The target is the IS66 family insertion sequence element accessory protein TnpB, or possibly one domain of it. Its binding site consists mostly of loops rich in charged residues, with contributions from strands and a helical patch.

Target sequence: MLRPSNEVQVFLYVQPVDMRKSIDGLSALVEQEMALSPSMAALFVFCNRGRDKIKLLCWERNGFIVWYKRLEKQRFRWPSSHETLSLTGQELNWLLDGFDLFNNQPHSRVYFESVT

The starting binder is an antibody Fv: VH: QVQLVQSGAEVKKPGSSVKVSCKASGGNFSKYSIHWVRQAPGQGLEWMGIIVISKDKAYYNQRFKGRVTITADESTSTAYMELSSLRSEDTAVYYCARGENPLSEDGEMDVWGQGTLVTVSS VL: DIVMTQTPLSLSVTPGQPASISCRSSQSLQDSFGDDWLHWYLQKPGQSPQLLIYEVSHRESGVPDRFSGSGSGTDFTLKISRVEAEDVGVYYCMQDTKRPHTFGQGTKLEIK

A model of the two together, with the target as the first chain:
């Protein structure tokens, strides 16, 4: 399957999302909940409450692409903060492989902003 | 913790209306969807409809077409279900239940109110 | 409307023994991405329903791991590996793949 480049801008929507949403529903989340343009040069990443389903939304030249992955036995290690998180493409690839970004040492949390 | 507290039991005559309230505490009400489900005595569960709070939009089970109205007031964190033209068959416990899926008309119901008994008798 | 049919409608179980409840839908619950939208609720005597299993197999927070859900398409199963006295109540499957959302008729679990 295609994997994003390490250089792509990624925004992660931390709150649970109903994975029945597709292009229009996810675009509405980007606009209304993340306050970002769904057509900007970025990947927008969403996950269900059960943490076994993930969708990526991106604008590509003249249309939207939705990429969907479902884990068959395990769960993604998803952040629990109340904010949109900015990731690198490398961090996204780690997340897609099941790593926990907050505990994936030796890195500090230089890429994340927490709201308590 | 999120809680849903419903208004008290009501006794109504056939042909009248009832309006049941469902007050949410805890969490962010604007992110909720509120379902309404009823249960006649000794019977199973029947889904009546849902309101997506952030859209201020309700979706209904067509079995209740024209008789049910679901609304919400964000300023009081309260959802309402009004059932009109009551019949004896409408005697039931009416539950509200929350789904935590922004902008979604569907979802599992993870927090339930205590139920409101509505009795319709002549 | 999608009709949800549960079997058995009543189940009497000796404590410590397994139990299994079947739920069958009149149409596939699978969406265009291959996901099934089937949930299980438990209504204990005198209580409101409570979510037990969501999206076929995910246990709600606080639900013991003796509960498991499985299935796809039109056939779904809830299993209890060791029934305890606190498991008494009526179990409902529910689909929300299509509106109106519909429940099975319920399965009453009793302790023998």
């Amino acid at each position: 399957m295609l994997r994003p480049s390490n250089e792509v801008q990624v925004f992660l929507y931390v709150q649970p999302v109903d994975m029945r949403k597709s292009i229009d529903g996810l675009s509405a989340l980007v606009e209304q909940e993340m306050a970002l343009s769904p057509s900007m040069a970025a990947l927008f990443v969403f996950c269900n409450r059960g943490r076994d389903k993930i969708k990526l939304l991106c604008w590509e030249r003249n249309g939207f692409i939705v990429w969907y992955k479902r884990l068959e036995k395990q769960r993604f290690r998803w952040p629990s903060s109340h904010e949109t998180l900015s990731l690198t493409g490398q961090e996204l690839n780690w997340l897609l492989d099941g790593f926990d970004l907050f505990n994936n040492q030796p890195h500090s949390r230089v890429y994340f902003e927490s709201v308590t | 913790q999120v809680q849903l507290v419903q208004s008290g039991a009501e006794v109504k005559k056939p042909g009248s209306s009832v309006k049941v309230s469902c007050k949410a505490s805890g969490g962010n009400f604007s992110k909720y969807s509120i379902h309404w489900v009823r249960q006649a005595p000794g019977q199973g569960l029947e889904w009546m409809g849902i309101i997506v709070i952030s859209k201020d939009k309700a979706y209904y089970n067509q079995r209740f077409k024209g008789r049910v109205t679901i609304t919400a007031d964000e300023s009081t964190s309260t959802a309402y279900m009004e059932l009109s033209s009551l019949r004896s068959e409408d005697t039931a416990v009416y539950y509200c239940a929350r789904g935590e899926n922004p902008l979604s008309e569907d979802g599992e119901m993870d927090v339930w109110g205590q139920g409101t008994l509505v009795t319709v008798s002549s | 409307d999608i009709v949800m049919t549960q079997t058995p409608l009543s189940l009497s179980v000796t404590p410590g023994q397994p139990a299994s409840i079947s739920c069958r839908s009149s149409q596939s619950l699978q969406d265009s991405f291959g996901d099934d939208w089937l949930h299980w609720y438990l209504q204990k005597p005198g209580q409101s329903p409570q979510l037990l299993i969501y999206e076929v197999s995910h246990r709600e927070s606080g639900v013991p791991d003796r509960f498991s859900g499985s299935g796809s398409g039109t056939d779904f199963t809830l299993k209890i590996s060791r029934v305890e006295a606190e498991d008494v109540g009526v179990y409902y499957c529910m689909q929300d793949t299509k509106r109106p959302h519909t429940f099975g008729q319920g399965t009453k679990l009793e302790i023998k």

Residues are numbered sequentially along each chain, not by an antibody scheme. All structures and binding effects here are computed, not measured.

At the start, the heavy-chain CDR-H3 loop lies against target Asp18, Arg20 and Lys21 and reaches the helical patch. Light-chain residues meet target Arg20, much of the stretch from Asn48 to Lys55, and Tyr68, Arg70 and Arg75. Each step makes a mutation in the working design, the best variant so far, and is compared with it.

Step 1, heavy-chain p.Leu103Ile in CDR-H3, ranks far lower. The leucine rests against target Ala28 and Leu29, while its backbone hydrogen-bonds to target Lys21. Isoleucine branches closer to the backbone and may disturb the loop, but the variant has no reliable modelled pose to confirm this.

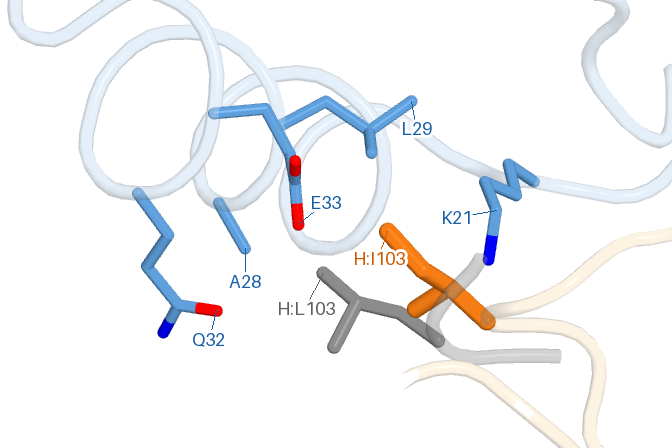
Heavy-chain p.Leu103Ile is shown with the old side chain in gray, the new one in orange, and target Lys21, Ala28, Leu29, Gln32 and Glu33 in blue. In every panel, a dashed line is a polar contact in that particular model; only those that persist from model to model count as bonds in the text.

Step 2, light-chain p.Asp96Glu in CDR-L3, is predicted to impair binding severely. The aspartate holds target Arg20 through both a salt bridge and a backbone hydrogen bond; the glutamate variant cannot be placed with confidence. Since the charge is unchanged, the extra methylene probably spoils the geometry.

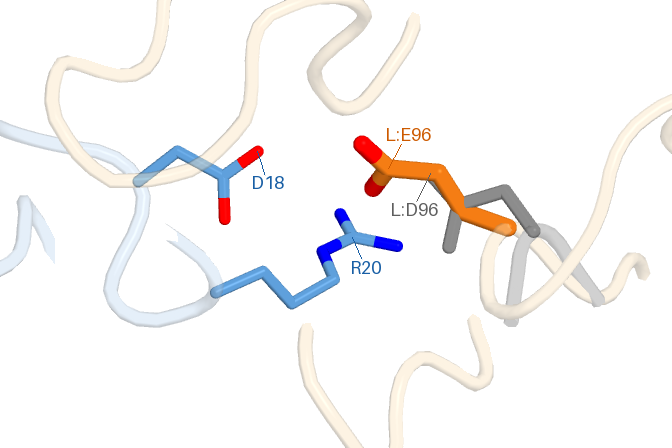
Light-chain p.Asp96Glu is overlaid on the earlier design's pose, beside target Asp18 and Arg20.

In step 3, heavy-chain p.Ser104Thr, predicted binding is weaker. This CDR-H3 serine hydrogen-bonds to target Asp18. Threonine keeps a hydroxyl but adds a methyl group that may crowd the contact, although its position is uncertain.

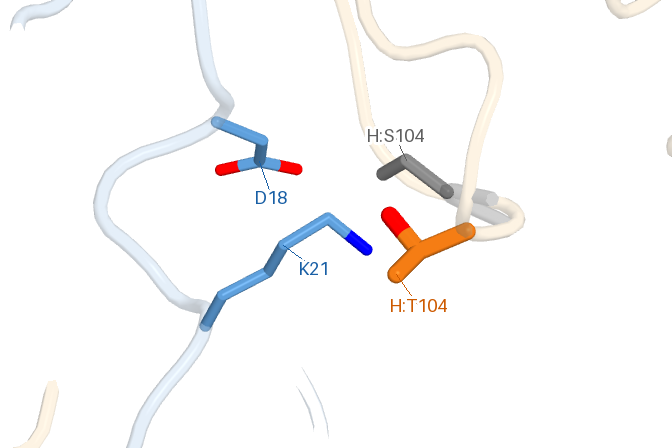
Heavy-chain p.Ser104Thr is superimposed on the earlier design's pose, with target Asp18 and Lys21.

Step 4, heavy-chain p.Asn101Thr in CDR-H3, scores above the working design. Asparagine lies against target Asp18 and hydrogen-bonds to its backbone, whereas threonine settles against target Pro16 and Val17. The backbone hydrogen bond from heavy-chain Pro102 to target Lys21 also disappears. Threonine's methyl group plausibly suits its nonpolar neighbours well enough to outweigh the lost bonds. The mutation is carried forward.

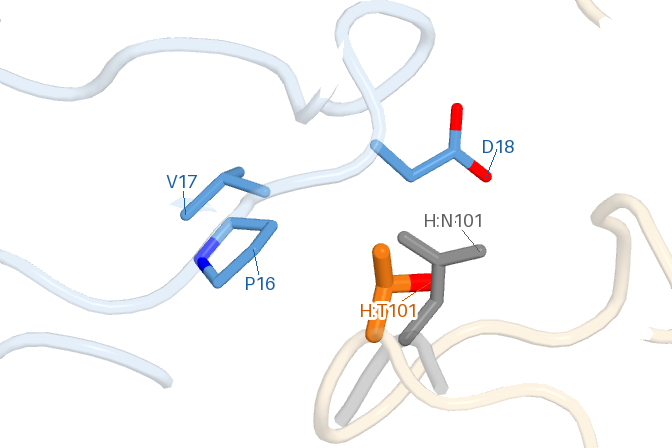
Heavy-chain p.Asn101Thr appears with target Pro16, Val17 and Asp18.

With light-chain p.Asp96Gln in step 5, predicted binding is much weaker. A neutral amide cannot replace the salt bridge to target Arg20, and no dependable pose emerges. Glutamine, like glutamate, is also longer than aspartate, so the cost of losing the charge cannot be separated from that of added length.

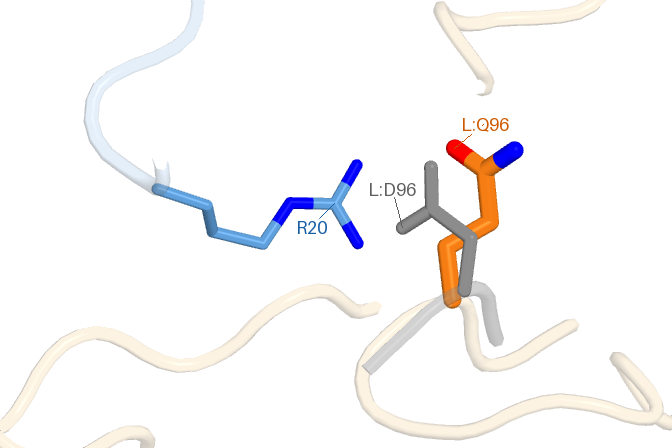
Light-chain p.Asp96Gln is drawn beside target Arg20.

Step 6, light-chain p.His58Phe in CDR-L2, ranks about level. Histidine touches target Gly50 and Asp52 and hydrogen-bonds to Asp52 and Arg75; phenylalanine lies against the same residues without those bonds. Contacts also shift around heavy-chain Thr101 and Leu103. Ring packing may compensate for the polar interactions, and the working design keeps histidine.

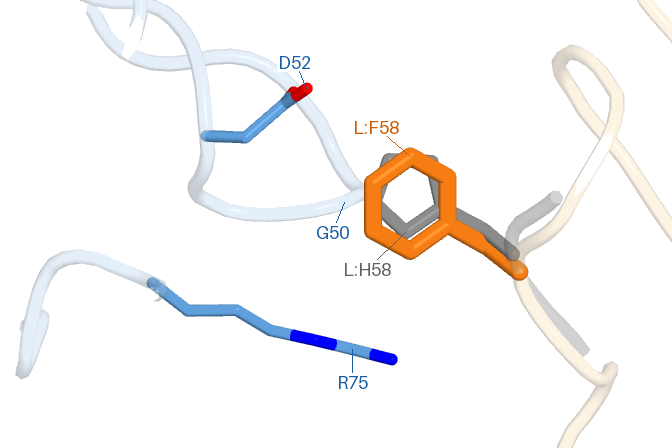
Light-chain p.His58Phe is shown with target Gly50, Asp52 and Arg75.

In step 7, heavy-chain p.Glu100Trp leaves predicted binding essentially unchanged. This CDR-H3 glutamate only grazes target Arg49, while tryptophan covers target Pro16 and Arg49. However, heavy-chain Thr101 shifts from target Pro16 to Asp18, and heavy-chain Leu103 loses target Leu29 and Gln32. Gains and losses may cancel, and the mutation is set aside.

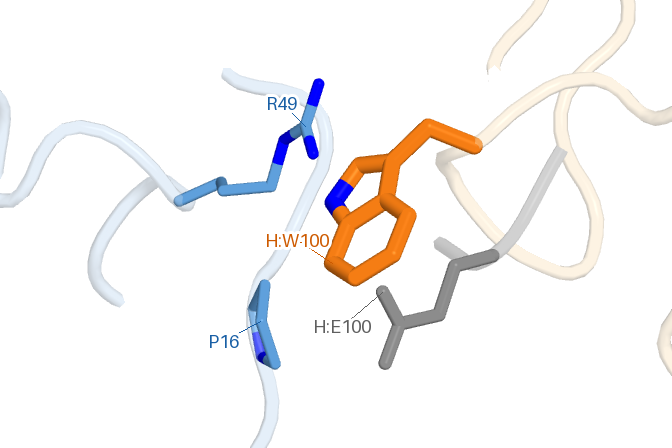
Heavy-chain p.Glu100Trp appears beside target Pro16 and Arg49.

Step 8, light-chain p.Glu55Ile in CDR-L2, scores far below the working design. The glutamate hydrogen-bonds to target Asn48 and forms a salt bridge with target Lys53, despite the like charge of target Asp52 nearby. Isoleucine can make neither bond, and its variant has no trustworthy pose. Those bonds seem to matter more than any relief from repulsion.

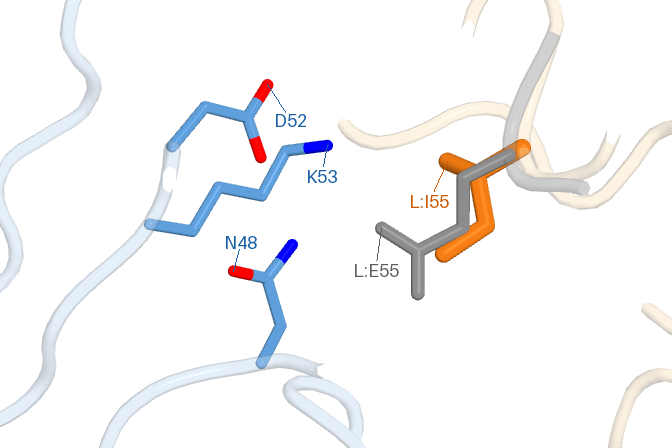
Light-chain p.Glu55Ile is drawn with target Asn48, Asp52 and Lys53.

Heavy-chain p.Leu103Ala, step 9, ranks about the same and is not kept. Leucine's contacts with target Ala28, Leu29 and Gln32 and its backbone bond to Lys21 give way to a faint touch on Lys21. Heavy-chain Thr101 again trades target Pro16 for Asp18. The helix packing thus appears dispensable, suggesting that isoleucine's penalty comes from its shape.

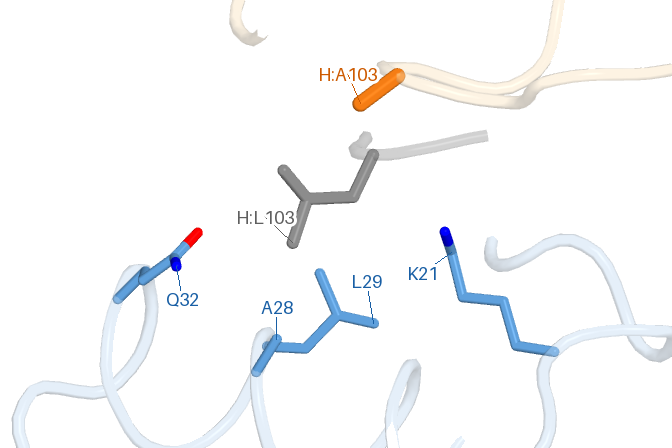
Heavy-chain p.Leu103Ala is shown with target Lys21, Ala28, Leu29 and Gln32.

Step 10, light-chain p.Trp37Asp, is predicted to impair binding. This framework tryptophan lies against target Met19 and Arg20. Aspartate could in principle pair with the arginine, but no reliable arrangement is found. A broad aromatic surface probably serves these long side chains better than a small charged group.

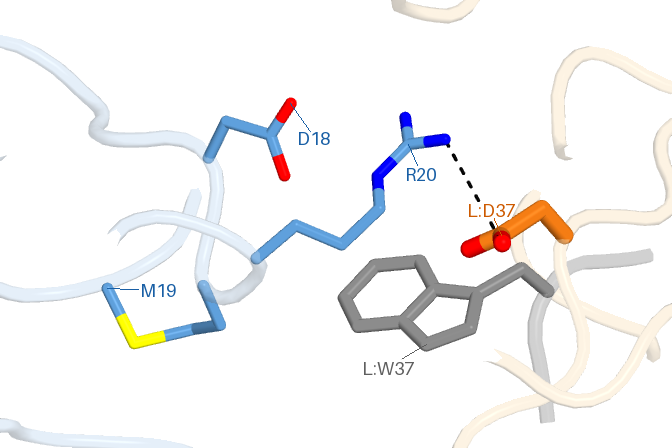
Light-chain p.Trp37Asp appears with target Asp18, Met19 and Arg20.

In step 11, light-chain p.Asp31Asn in CDR-L1 ranks far lower. The aspartate makes only marginal contact with target Arg20, and the variant's placement is uncertain. The contacts do not explain so large a drop, though longer-range attraction to the arginine may contribute.

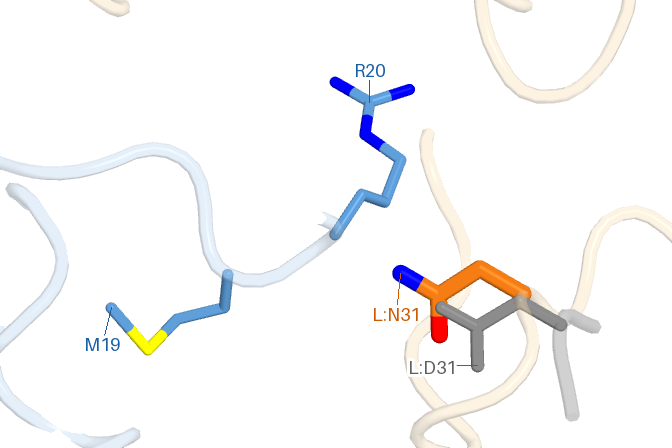
Light-chain p.Asp31Asn is overlaid on the earlier design's pose, near target Met19 and Arg20.

Step 12, heavy-chain p.Lys31Ser in CDR-H1, gives weaker predicted binding. Lysine forms a salt bridge with target Glu33 on the helix, whereas serine makes no consistent contact. The short, neutral side chain presumably lacks both the reach and the charge for this partner.

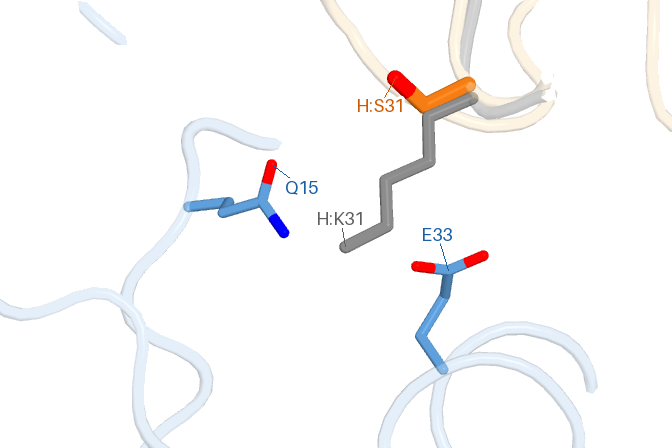
Heavy-chain p.Lys31Ser is drawn with target Gln15 and Glu33.

Light-chain p.Glu55His, step 13, is predicted to impair binding greatly. Histidine can form hydrogen bonds, but it cannot replace glutamate's salt bridge to target Lys53, and the complex is not modelled with confidence. Together with isoleucine, this points to a need for the carboxylate itself.

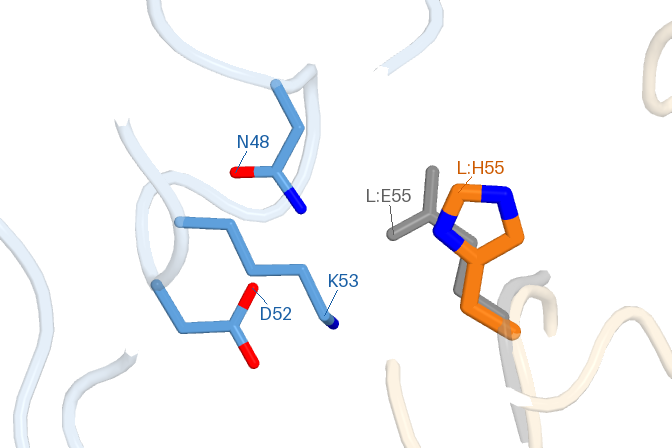
Light-chain p.Glu55His is shown beside target Asn48, Asp52 and Lys53.

Step 14, light-chain p.Phe33Glu in CDR-L1, is predicted to improve binding. Phenylalanine rests against the target's strand residues Lys55 and Tyr68. Glutamate keeps the tyrosine contact and forms a salt bridge with the lysine, which probably explains the gain. Elsewhere, heavy-chain Thr101 gains target Asp18, while heavy-chain Leu103 leaves target Ala28, Leu29 and Gln32. The mutation joins the working design.

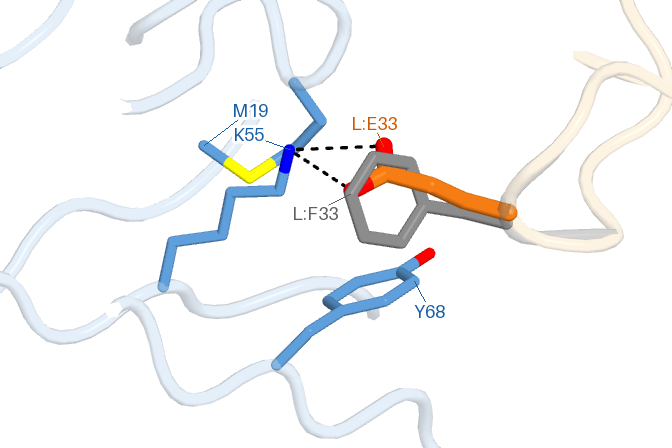
Light-chain p.Phe33Glu appears with target Met19, Lys55 and Tyr68.

In step 15, heavy-chain p.Glu100Ala ranks higher and is retained. The glutamate by now lies against target Arg49, and so does alanine, so the contacts leave the gain unexplained. One possibility is that alanine removes a charge that forms no salt bridge with the target, without adding the bulk that may offset this benefit for tryptophan.

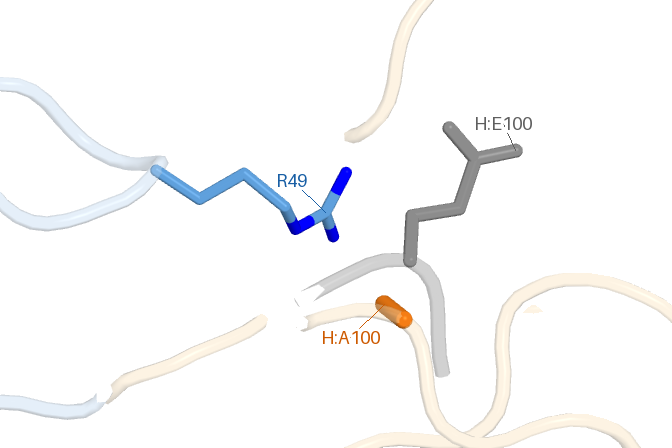
Heavy-chain p.Glu100Ala is drawn beside target Arg49.

Step 16, heavy-chain p.Leu103Tyr, scores about even with the working design. Leucine now touches target Glu33 and keeps its backbone bond to target Lys21. Tyrosine preserves both, reaches target Leu29 and hydrogen-bonds to target Glu33. The added contacts bring no clear predicted benefit, so leucine stays.

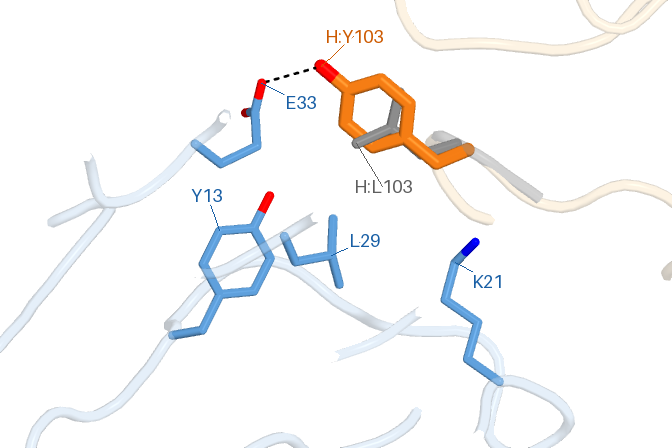
Heavy-chain p.Leu103Tyr is shown with target Tyr13, Lys21, Leu29 and Glu33.

The best design overall combines heavy-chain p.Glu100Ala + p.Asn101Thr with light-chain p.Phe33Glu. It ranks far higher than the start, and its interface is predicted with moderate confidence.

Final sequence: VH: QVQLVQSGAEVKKPGSSVKVSCKASGGNFSKYSIHWVRQAPGQGLEWMGIIVISKDKAYYNQRFKGRVTITADESTSTAYMELSSLRSEDTAVYYCARGATPLSEDGEMDVWGQGTLVTVSS VL: DIVMTQTPLSLSVTPGQPASISCRSSQSLQDSEGDDWLHWYLQKPGQSPQLLIYEVSHRESGVPDRFSGSGSGTDFTLKISRVEAEDVGVYYCMQDTKRPHTFGQGTKLEIK

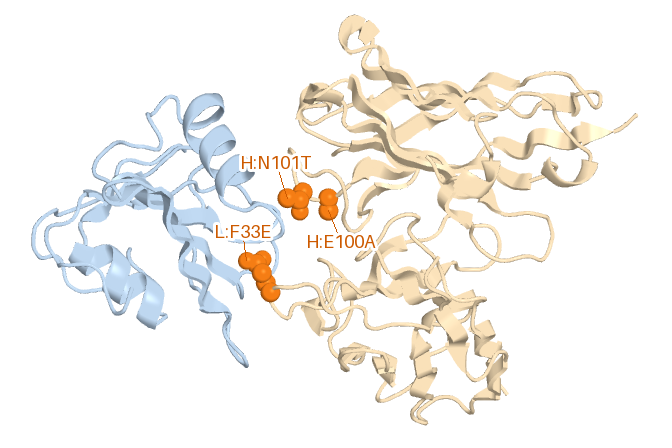
The whole final complex shows the target in pale blue and the binder in pale orange, with side chains that differ from the start as orange spheres.

Against this target, the predictions favor well-placed acidic side chains facing its basic residues: light-chain Asp96 for target Arg20, light-chain Glu55 for target Lys53, and light-chain Glu33 for target Lys55. Around target Arg20, they also favor keeping light-chain Asp31 and the aromatic light-chain Trp37. Light-chain position 58 accepts either histidine or phenylalanine.

Among heavy-chain residues, they favor a positive Lys31 opposite target Glu33 and compact side chains in CDR-H3: Ala100 by target Arg49, Thr101 along target Pro16 to Asp18, and Ser104 bonded to target Asp18. Heavy-chain position 103 tolerates leucine, alanine or tyrosine. The changes to avoid are removing the charge at light-chain 31 or 55, lengthening light-chain Asp96, trading light-chain Trp37 for a small acid, and introducing branching next to the backbone at heavy-chain 103 or 104.